Student: The target is the head-to-tail stopper from Acadianvirus: MKWHRDANGVYTSGPFTVQHHAHAGGFWTADGPHVKACSWPTKRQAQIDAGQAASARAADPNVTPVVGDVVMVSGTRRGQITAIMRGDREPLYCIVFARGRKLCLFRREIEVIVP

The starting design is an 86-residue minibinder: MEEELKKIAEELRREHQKFMKKLKKEGGLSREQFVKKAYNFLAKQADKREKEFNKNASPEEQEALKKMLRKLVVEGLREAKEVFEQ

Predicted structure:
Amino acid sequence: MKWHRDANGVYTSGPFTVQHHAHAGGFWTADGPHVKACSWPTKRQAQIDAGQAASARAADPNVTPVVGDVVMVSGTRRGQITAIMRGDREPLYCIVFARGRKLCLFRREIEVIVP
Amino acid sequence: MEEELKKIAEELRREHQKFMKKLKKEGGLSREQFVKKAYNFLAKQADKREKEFNKNASPEEQEALKKMLRKLVVEGLREAKEVFEQ
Repeated sequence: MKWHRDANGVYTSGPFTVQHHAHAGGFWTADGPHVKACSWPTKRQAQIDAGQAASARAADPNVTPVVGDVVMVSGTRRGQITAIMRGDREPLYCIVFARGRKLCLFRREIEVIVP
Repeated sequence: MEEELKKIAEELRREHQKFMKKLKKEGGLSREQFVKKAYNFLAKQADKREKEFNKNASPEEQEALKKMLRKLVVEGLREAKEVFEQ
């Protein structure tokens, strides 16, 4: 699972955020799909918490995707969901790939993976 | 001691909810702006009460308050998102 530093004390990976709070002696939180609200003493502990949620989501073939999810398309192309649109009968997931290429695909065309 | 911590938590929750309702009534904020302002208010009030409490508190009492404040701030972040969407 790869983390990106967006700002001082703010890290993101797909739909997940790990953030430092400089209050009550300092603590870290993880936020994202299937993450339970909890405070952690270290960045690593918050990242592990998010990683457990990410692994659980990737293990569930019926998980409902969210914006930020990293997906595999056709078993070969890795992309990220940037928007979810209401289709006539089912949602369409708008995905950005390497170099900024975009597709909108149905749920059955994508596999949610660990970011 | 446990009763005193519960009183502090109840007062902070009440103040936070009152502030958020006032902030929402004023309007004009994005979700991110609203959550940030509500968070900053709660964190500032929590820090103030921690300073006052610590003046006459043992290390064990100070740690108990810190644990309670962490939970309260985490709860407050979730509540701010919910209030904005009401």

Where do they meet?

Tutor: The site spans target strand residues H21, F27 and T29, and loop residues H23 to G26 and A37 to S39. Every structure and binding verdict here is predicted, not measured.

On binder helix 2, Y39 hydrogen-bonds to target H21 and H23, while A43 rests against H23 and D47 hydrogen-bonds to it. On helix 3, K66 touches target A24, and R70 hydrogen-bonds to the A24 backbone while lying against target F27. Binder V73 also meets F27, V74 meets target A37, and K81 forms a salt bridge with target D31. This design is the baseline until a candidate outranks it.

Student: What happens with the binder mutations A43V, E50L, L77F and K81H?

Tutor: The candidate ranks worse. It enlarges the side chains beside target H23 and H21, removes a charge near A24, and replaces the lysine paired with D31. Crowding or a lost salt bridge could matter, but there is no reliable pose to check.

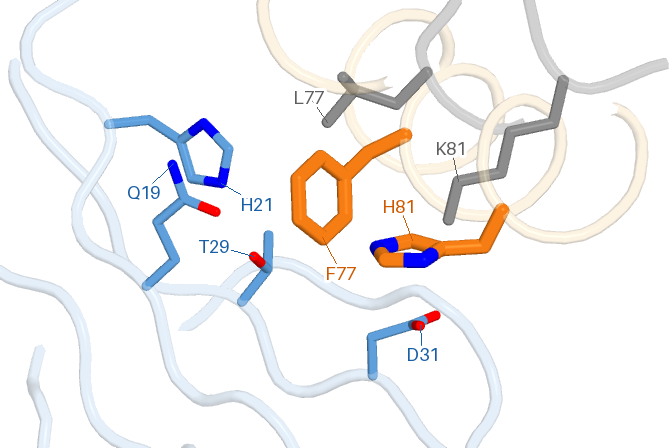
L77F and K81H, with old side chains gray, new ones orange, and target Q19, H21, T29 and D31 blue. In every panel, a dashed line is a polar contact in that particular model; the description keeps to bonds found in a majority of the models.

Student: And K66W alone?

Tutor: By the model, it is less likely to bind. The flexible lysine lies against target A24, and a rigid indole may fit that loop poorly, though its placement is uncertain.

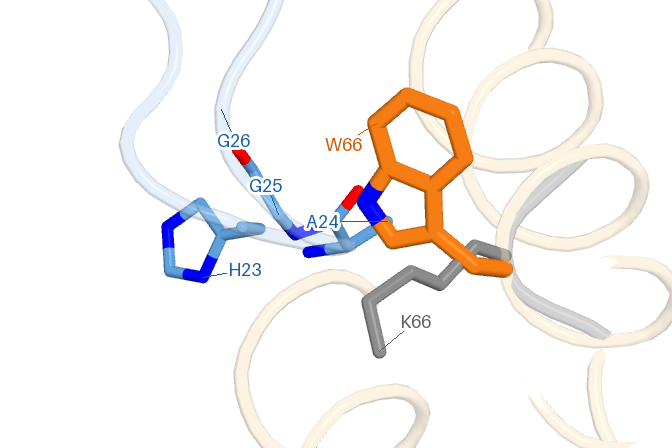
K66W overlaid on the baseline pose, near target H23, A24, G25 and G26.

Student: What about E50V, K66H, L69G and V74M?

Tutor: That ranks far worse. In the baseline, binder E50 and L69 graze target A24, K66 rests on it, and V74 meets target A37. The new contacts are unresolved. Glycine might destabilize helix 3, but no mutation can be singled out.

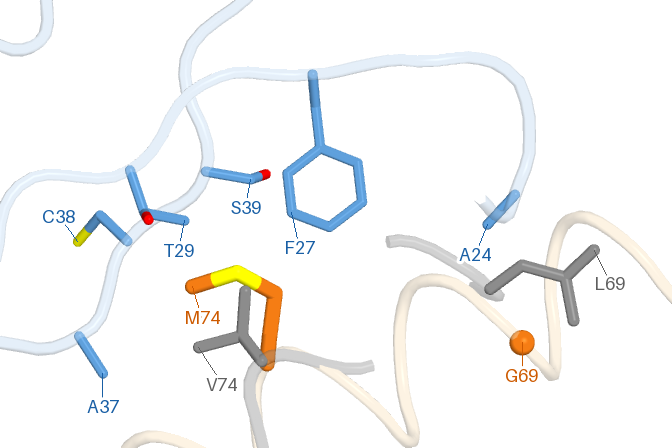
V74M and L69G near target A24, F27 and A37.

Student: How about Y39D, A43L, R70S and K81I?

Tutor: Also far worse, with no dependable pose. The candidate replaces side chains that bond to target H21, H23, A24 and D31, and adds bulk beside H23. Any of these could contribute.

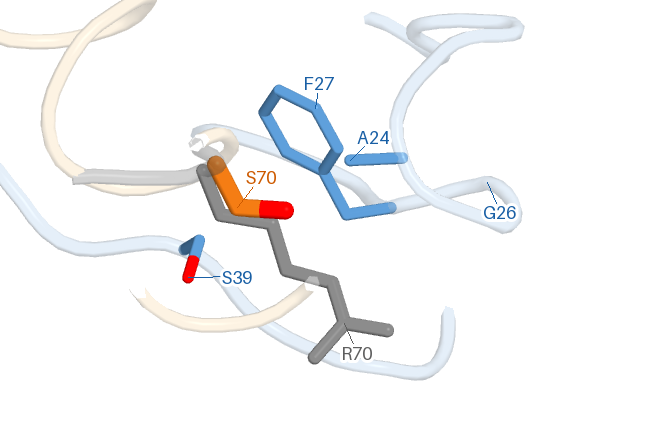
R70S overlaid on the baseline pose, near target A24, G26, F27 and S39.

Student: What does N54S do?

Tutor: It ranks better and becomes the baseline. Neither asparagine nor serine at this helix 2 position keeps in contact with the target, so the contacts do not explain the gain.

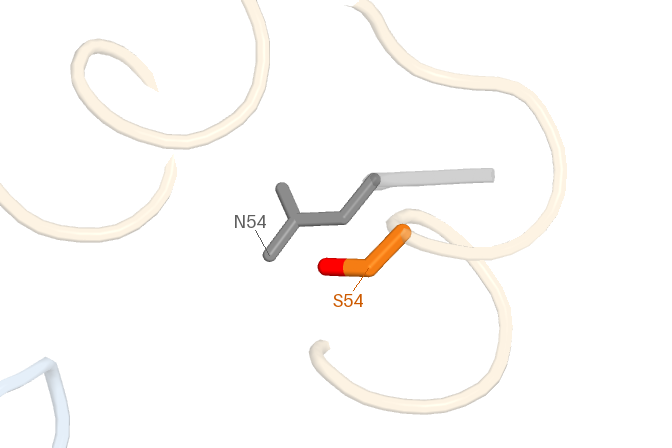
N54S, with no target residue close enough to draw.

Student: Suppose we add A43V, K66R, R70Y and K81V.

Tutor: The model finds binding far less likely. The original residues engage target H23, A24, G25, F27 and D31, and their replacements cannot be placed reliably. Tyrosine may fail to reproduce arginine's backbone bond, but its effect is not isolated.

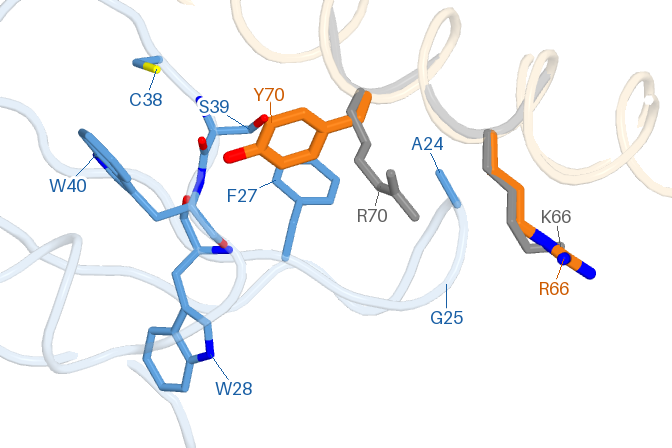
R70Y and K66R overlaid on the baseline pose, near target A24, G25, F27 and S39.

Student: And E50I by itself?

Tutor: It ranks about the same, so the baseline stays. Isoleucine settles against target A24, which glutamate only skims, and binder D47 gains a hydrogen bond to the A24 backbone. Meanwhile binder Y39 trades its hydrogen bond to target H23 for packing. These changes may offset each other.

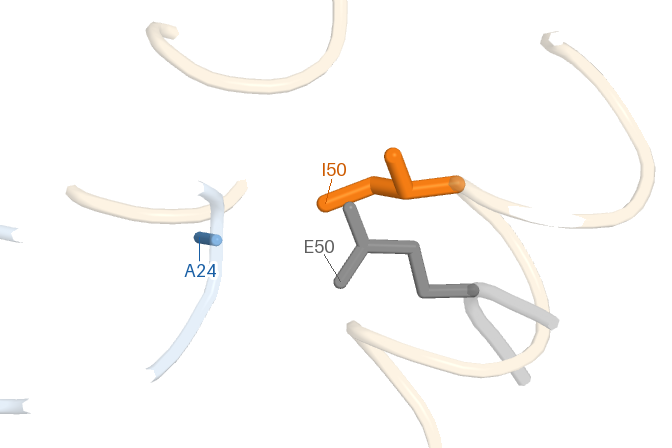
E50I beside target A24.

Student: What of A43G, E50D, V73A and K81Q?

Tutor: Together they rank worse. Binder A73 still meets target F27 and D50 still brushes A24, but G43 hardly reaches H23 and Q81 cannot keep the salt bridge to D31. Binder Y39 and D47 lose their hydrogen bonds to H23, although L69 gains contact with A24. The combined losses plausibly outweigh that gain.

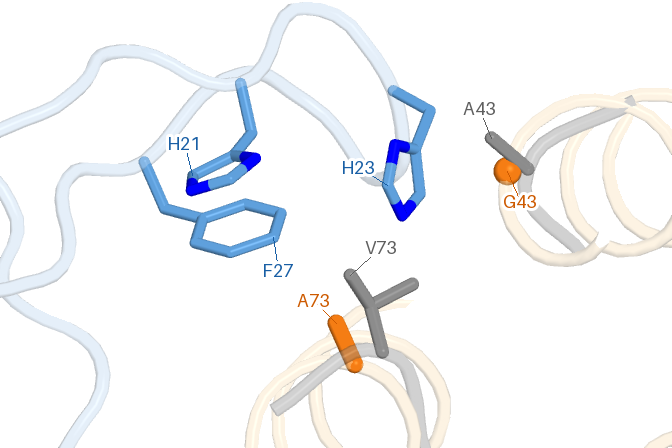
V73A and A43G near target H21, H23 and F27.

Student: How does L77V fare?

Tutor: It is more likely to bind, by the model, and joins N54S in the baseline. Leucine on helix 3 grazes target H21, whereas the shorter valine has no lasting target contact. Binder Y39 also loses its hydrogen bond to target H23, so the contacts offer no clear reason for the improvement.

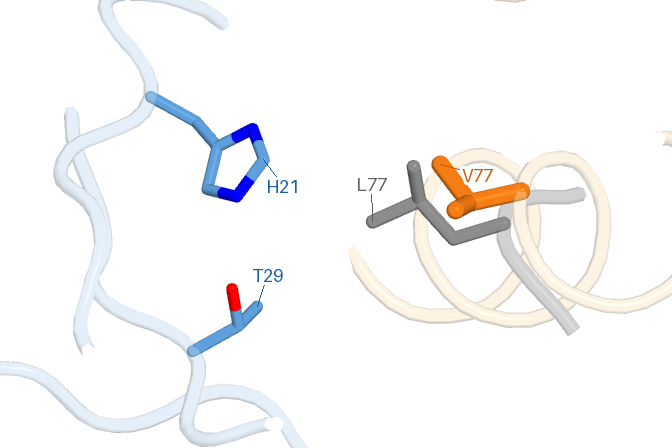
L77V near target H21 and T29.

Student: What if A43G comes alone?

Tutor: It ranks better and is carried forward. Removing the methyl group leaves only slight contact with target H23. Glycine usually costs helix stability, but here it may give the histidine room. That fits the poorer candidates carrying valine or leucine here, though they had other mutations. A43G itself appeared in a poorer group, so a group's result need not apply to each member.

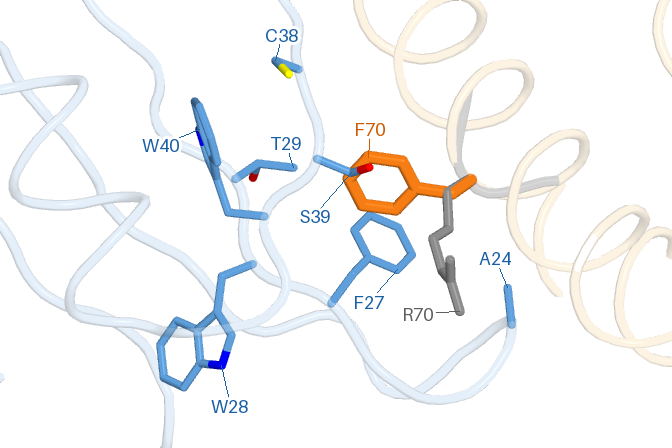
A43G beside target H23.

Student: Before moving on, take the baseline as it stood without A43G. How does R70F do there?

Tutor: It ranks far worse and is dropped. Arginine both lies against target F27 and hydrogen-bonds to the A24 backbone. Phenylalanine might pack, but its side chain cannot make that bond, and no trustworthy pose emerges.

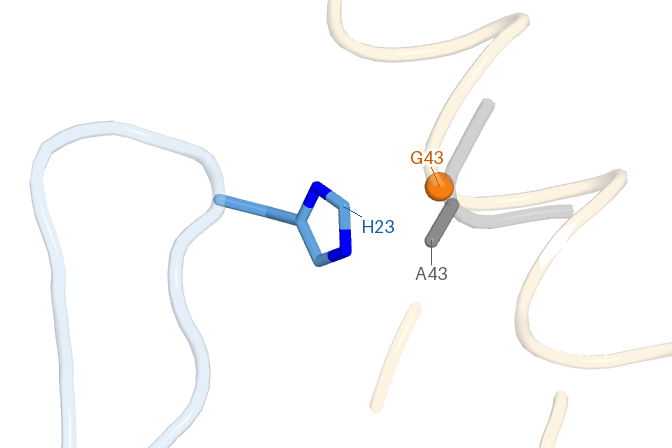
A43G beside target H23.

Student: And R70H, on the baseline that includes A43G?

Tutor: It ranks far worse. Histidine keeps the A24 backbone bond and F27 contact on the target, and adds a hydrogen bond to target S39. Binder D47, E50 and L69 gain contacts with A24, but K66 loses its own, and K81 loses its salt bridge. The shorter side chain may force a less favorable seating; extra contacts do not guarantee a better rank.

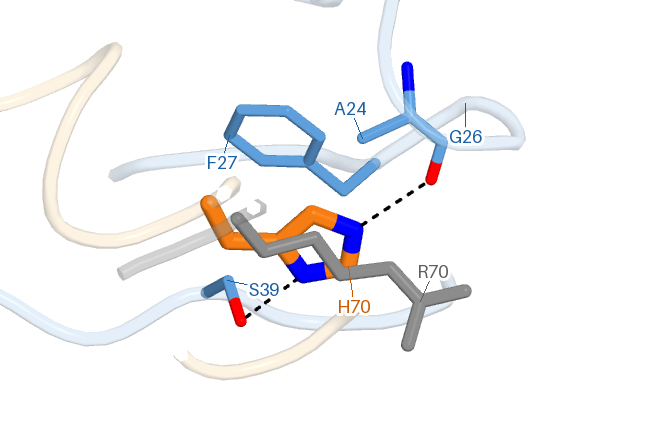
R70H near target A24, G26, F27 and S39.

Student: What does V73N give?

Tutor: A candidate far less likely to bind, by the model. Valine offers target F27 a nonpolar surface. Asparagine's position is uncertain, but burying an amide against that ring would probably be costly.

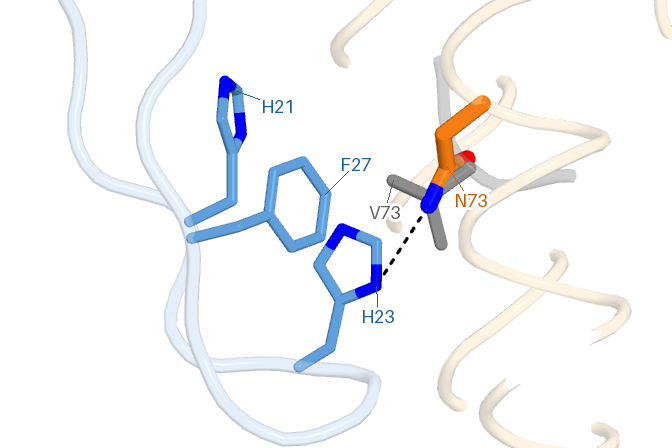
V73N near target H21, H23 and F27.

Student: And Y39F?

Tutor: The rank is far worse, with no settled pose. Tyrosine both touches target H21 and hydrogen-bonds to it. Phenylalanine lacks only the hydroxyl, which suggests that this polar link matters and a ring alone is insufficient.

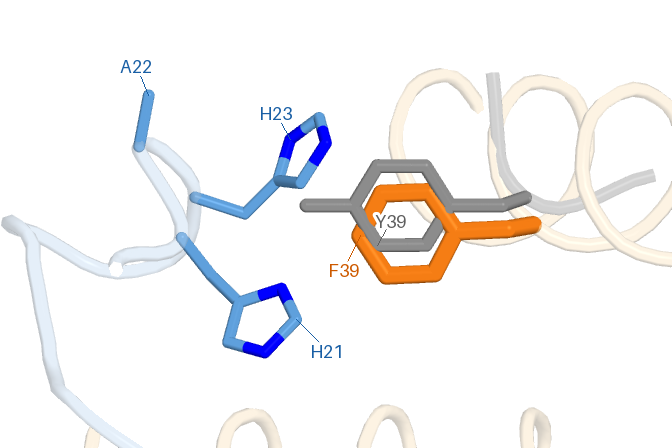
Y39F near target H21, A22 and H23.

Student: How about D47L?

Tutor: Predicted binding becomes far less likely. Aspartate hydrogen-bonds to target H23, which leucine's side chain cannot do. The new arrangement is unclear, but the histidine seems to favor a polar partner.

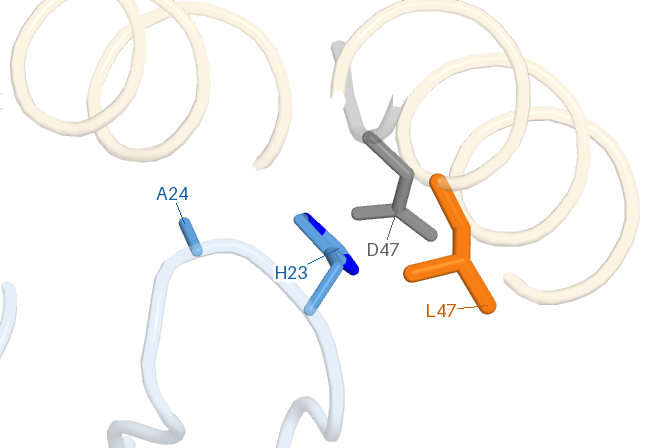
D47L near target H23 and A24.

Student: What happens with Y39T, L69F, V73Y and V74L?

Tutor: They rank far worse, and the binder cannot be placed with confidence. Threonine is probably too short to reach target H21 as tyrosine does, while the other mutations add bulk near target A24, F27 and A37. Their effects cannot be separated.

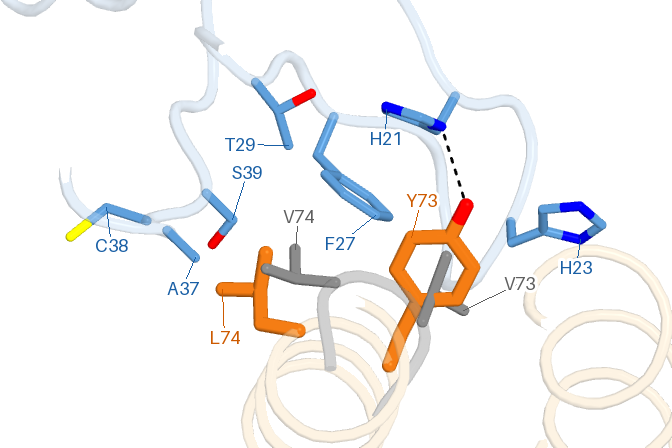
V74L and V73Y near target H21, H23, F27 and A37.

Student: And R70P?

Tutor: By the model, it is far less likely to bind. Proline removes the side chain that engages target A24 and F27, and may kink helix 3, though no reliable structure shows this.

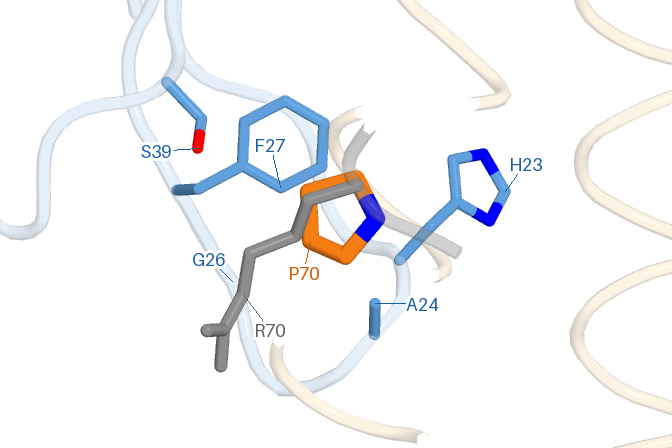
R70P overlaid on the baseline pose, near target H23, A24, F27 and S39.

Student: What about N40D, E50I, V73L and V77L?

Tutor: This candidate ranks better and becomes the baseline. Binder I50 rests against target A24, where glutamate only brushed the loop. L73 keeps the contact with target F27, the restored L77 grazes H21, and D40, like asparagine before it, makes no lasting contact. Binder D47 gains a bond to the A24 backbone and V74 reaches target S39, while K81 loses its salt bridge. Better nonpolar fit may help, but E50I alone made little difference earlier, and no single mutation earns the credit.

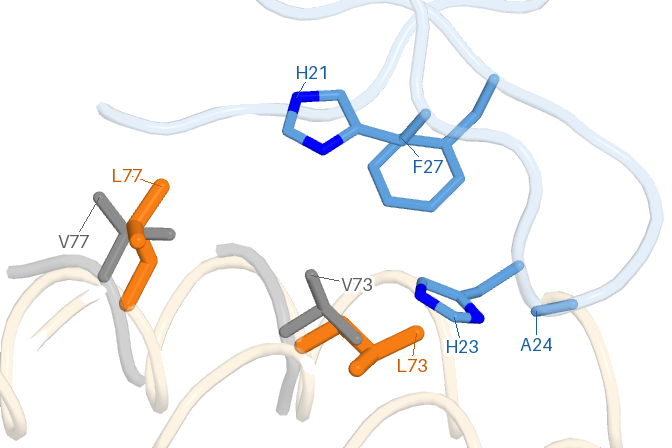
V73L and V77L near target H21, H23, A24 and F27.

Student: Which design is best overall?

Tutor: That one, with this sequence: MEEELKKIAEELRREHQKFMKKLKKEGGLSREQFVKKAYDFLGKQADKRIKEFSKNASPEEQEALKKMLRKLLVEGLREAKEVFEQ

It carries N40D, A43G, E50I, N54S and V73L, with position 77 back to leucine. It ranks far better than the start, and its interface is confidently predicted.

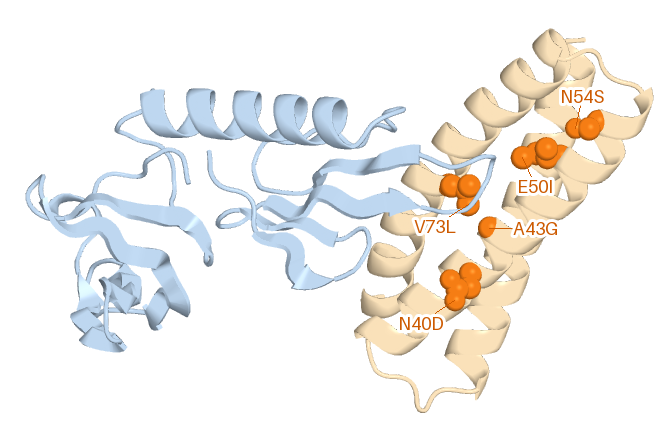
The final complex, with the target pale blue, the binder pale orange, and side chains that differ from the start as orange spheres.

Student: So what does this target want from a binder?

Tutor: The predictions favor polar partners for its histidines: binder Y39 bonding to target H21, and D47 bonding to target H23 and the A24 backbone. Between them they favor glycine at 43, whose backbone bonds to H23 in the final design. Binder position 70 does best as arginine, linking target A24 and F27.

Around these, they favor nonpolar contacts: binder I50 and the long side chain of K66 against target A24, leucine or valine at 73 against target F27, and V74 against target A37, C38 and S39. The K81 salt bridge appears dispensable. On the binder, they disfavor removing Y39's hydroxyl, leucine at 47, tryptophan at 66, asparagine at 73, and every replacement tried for R70.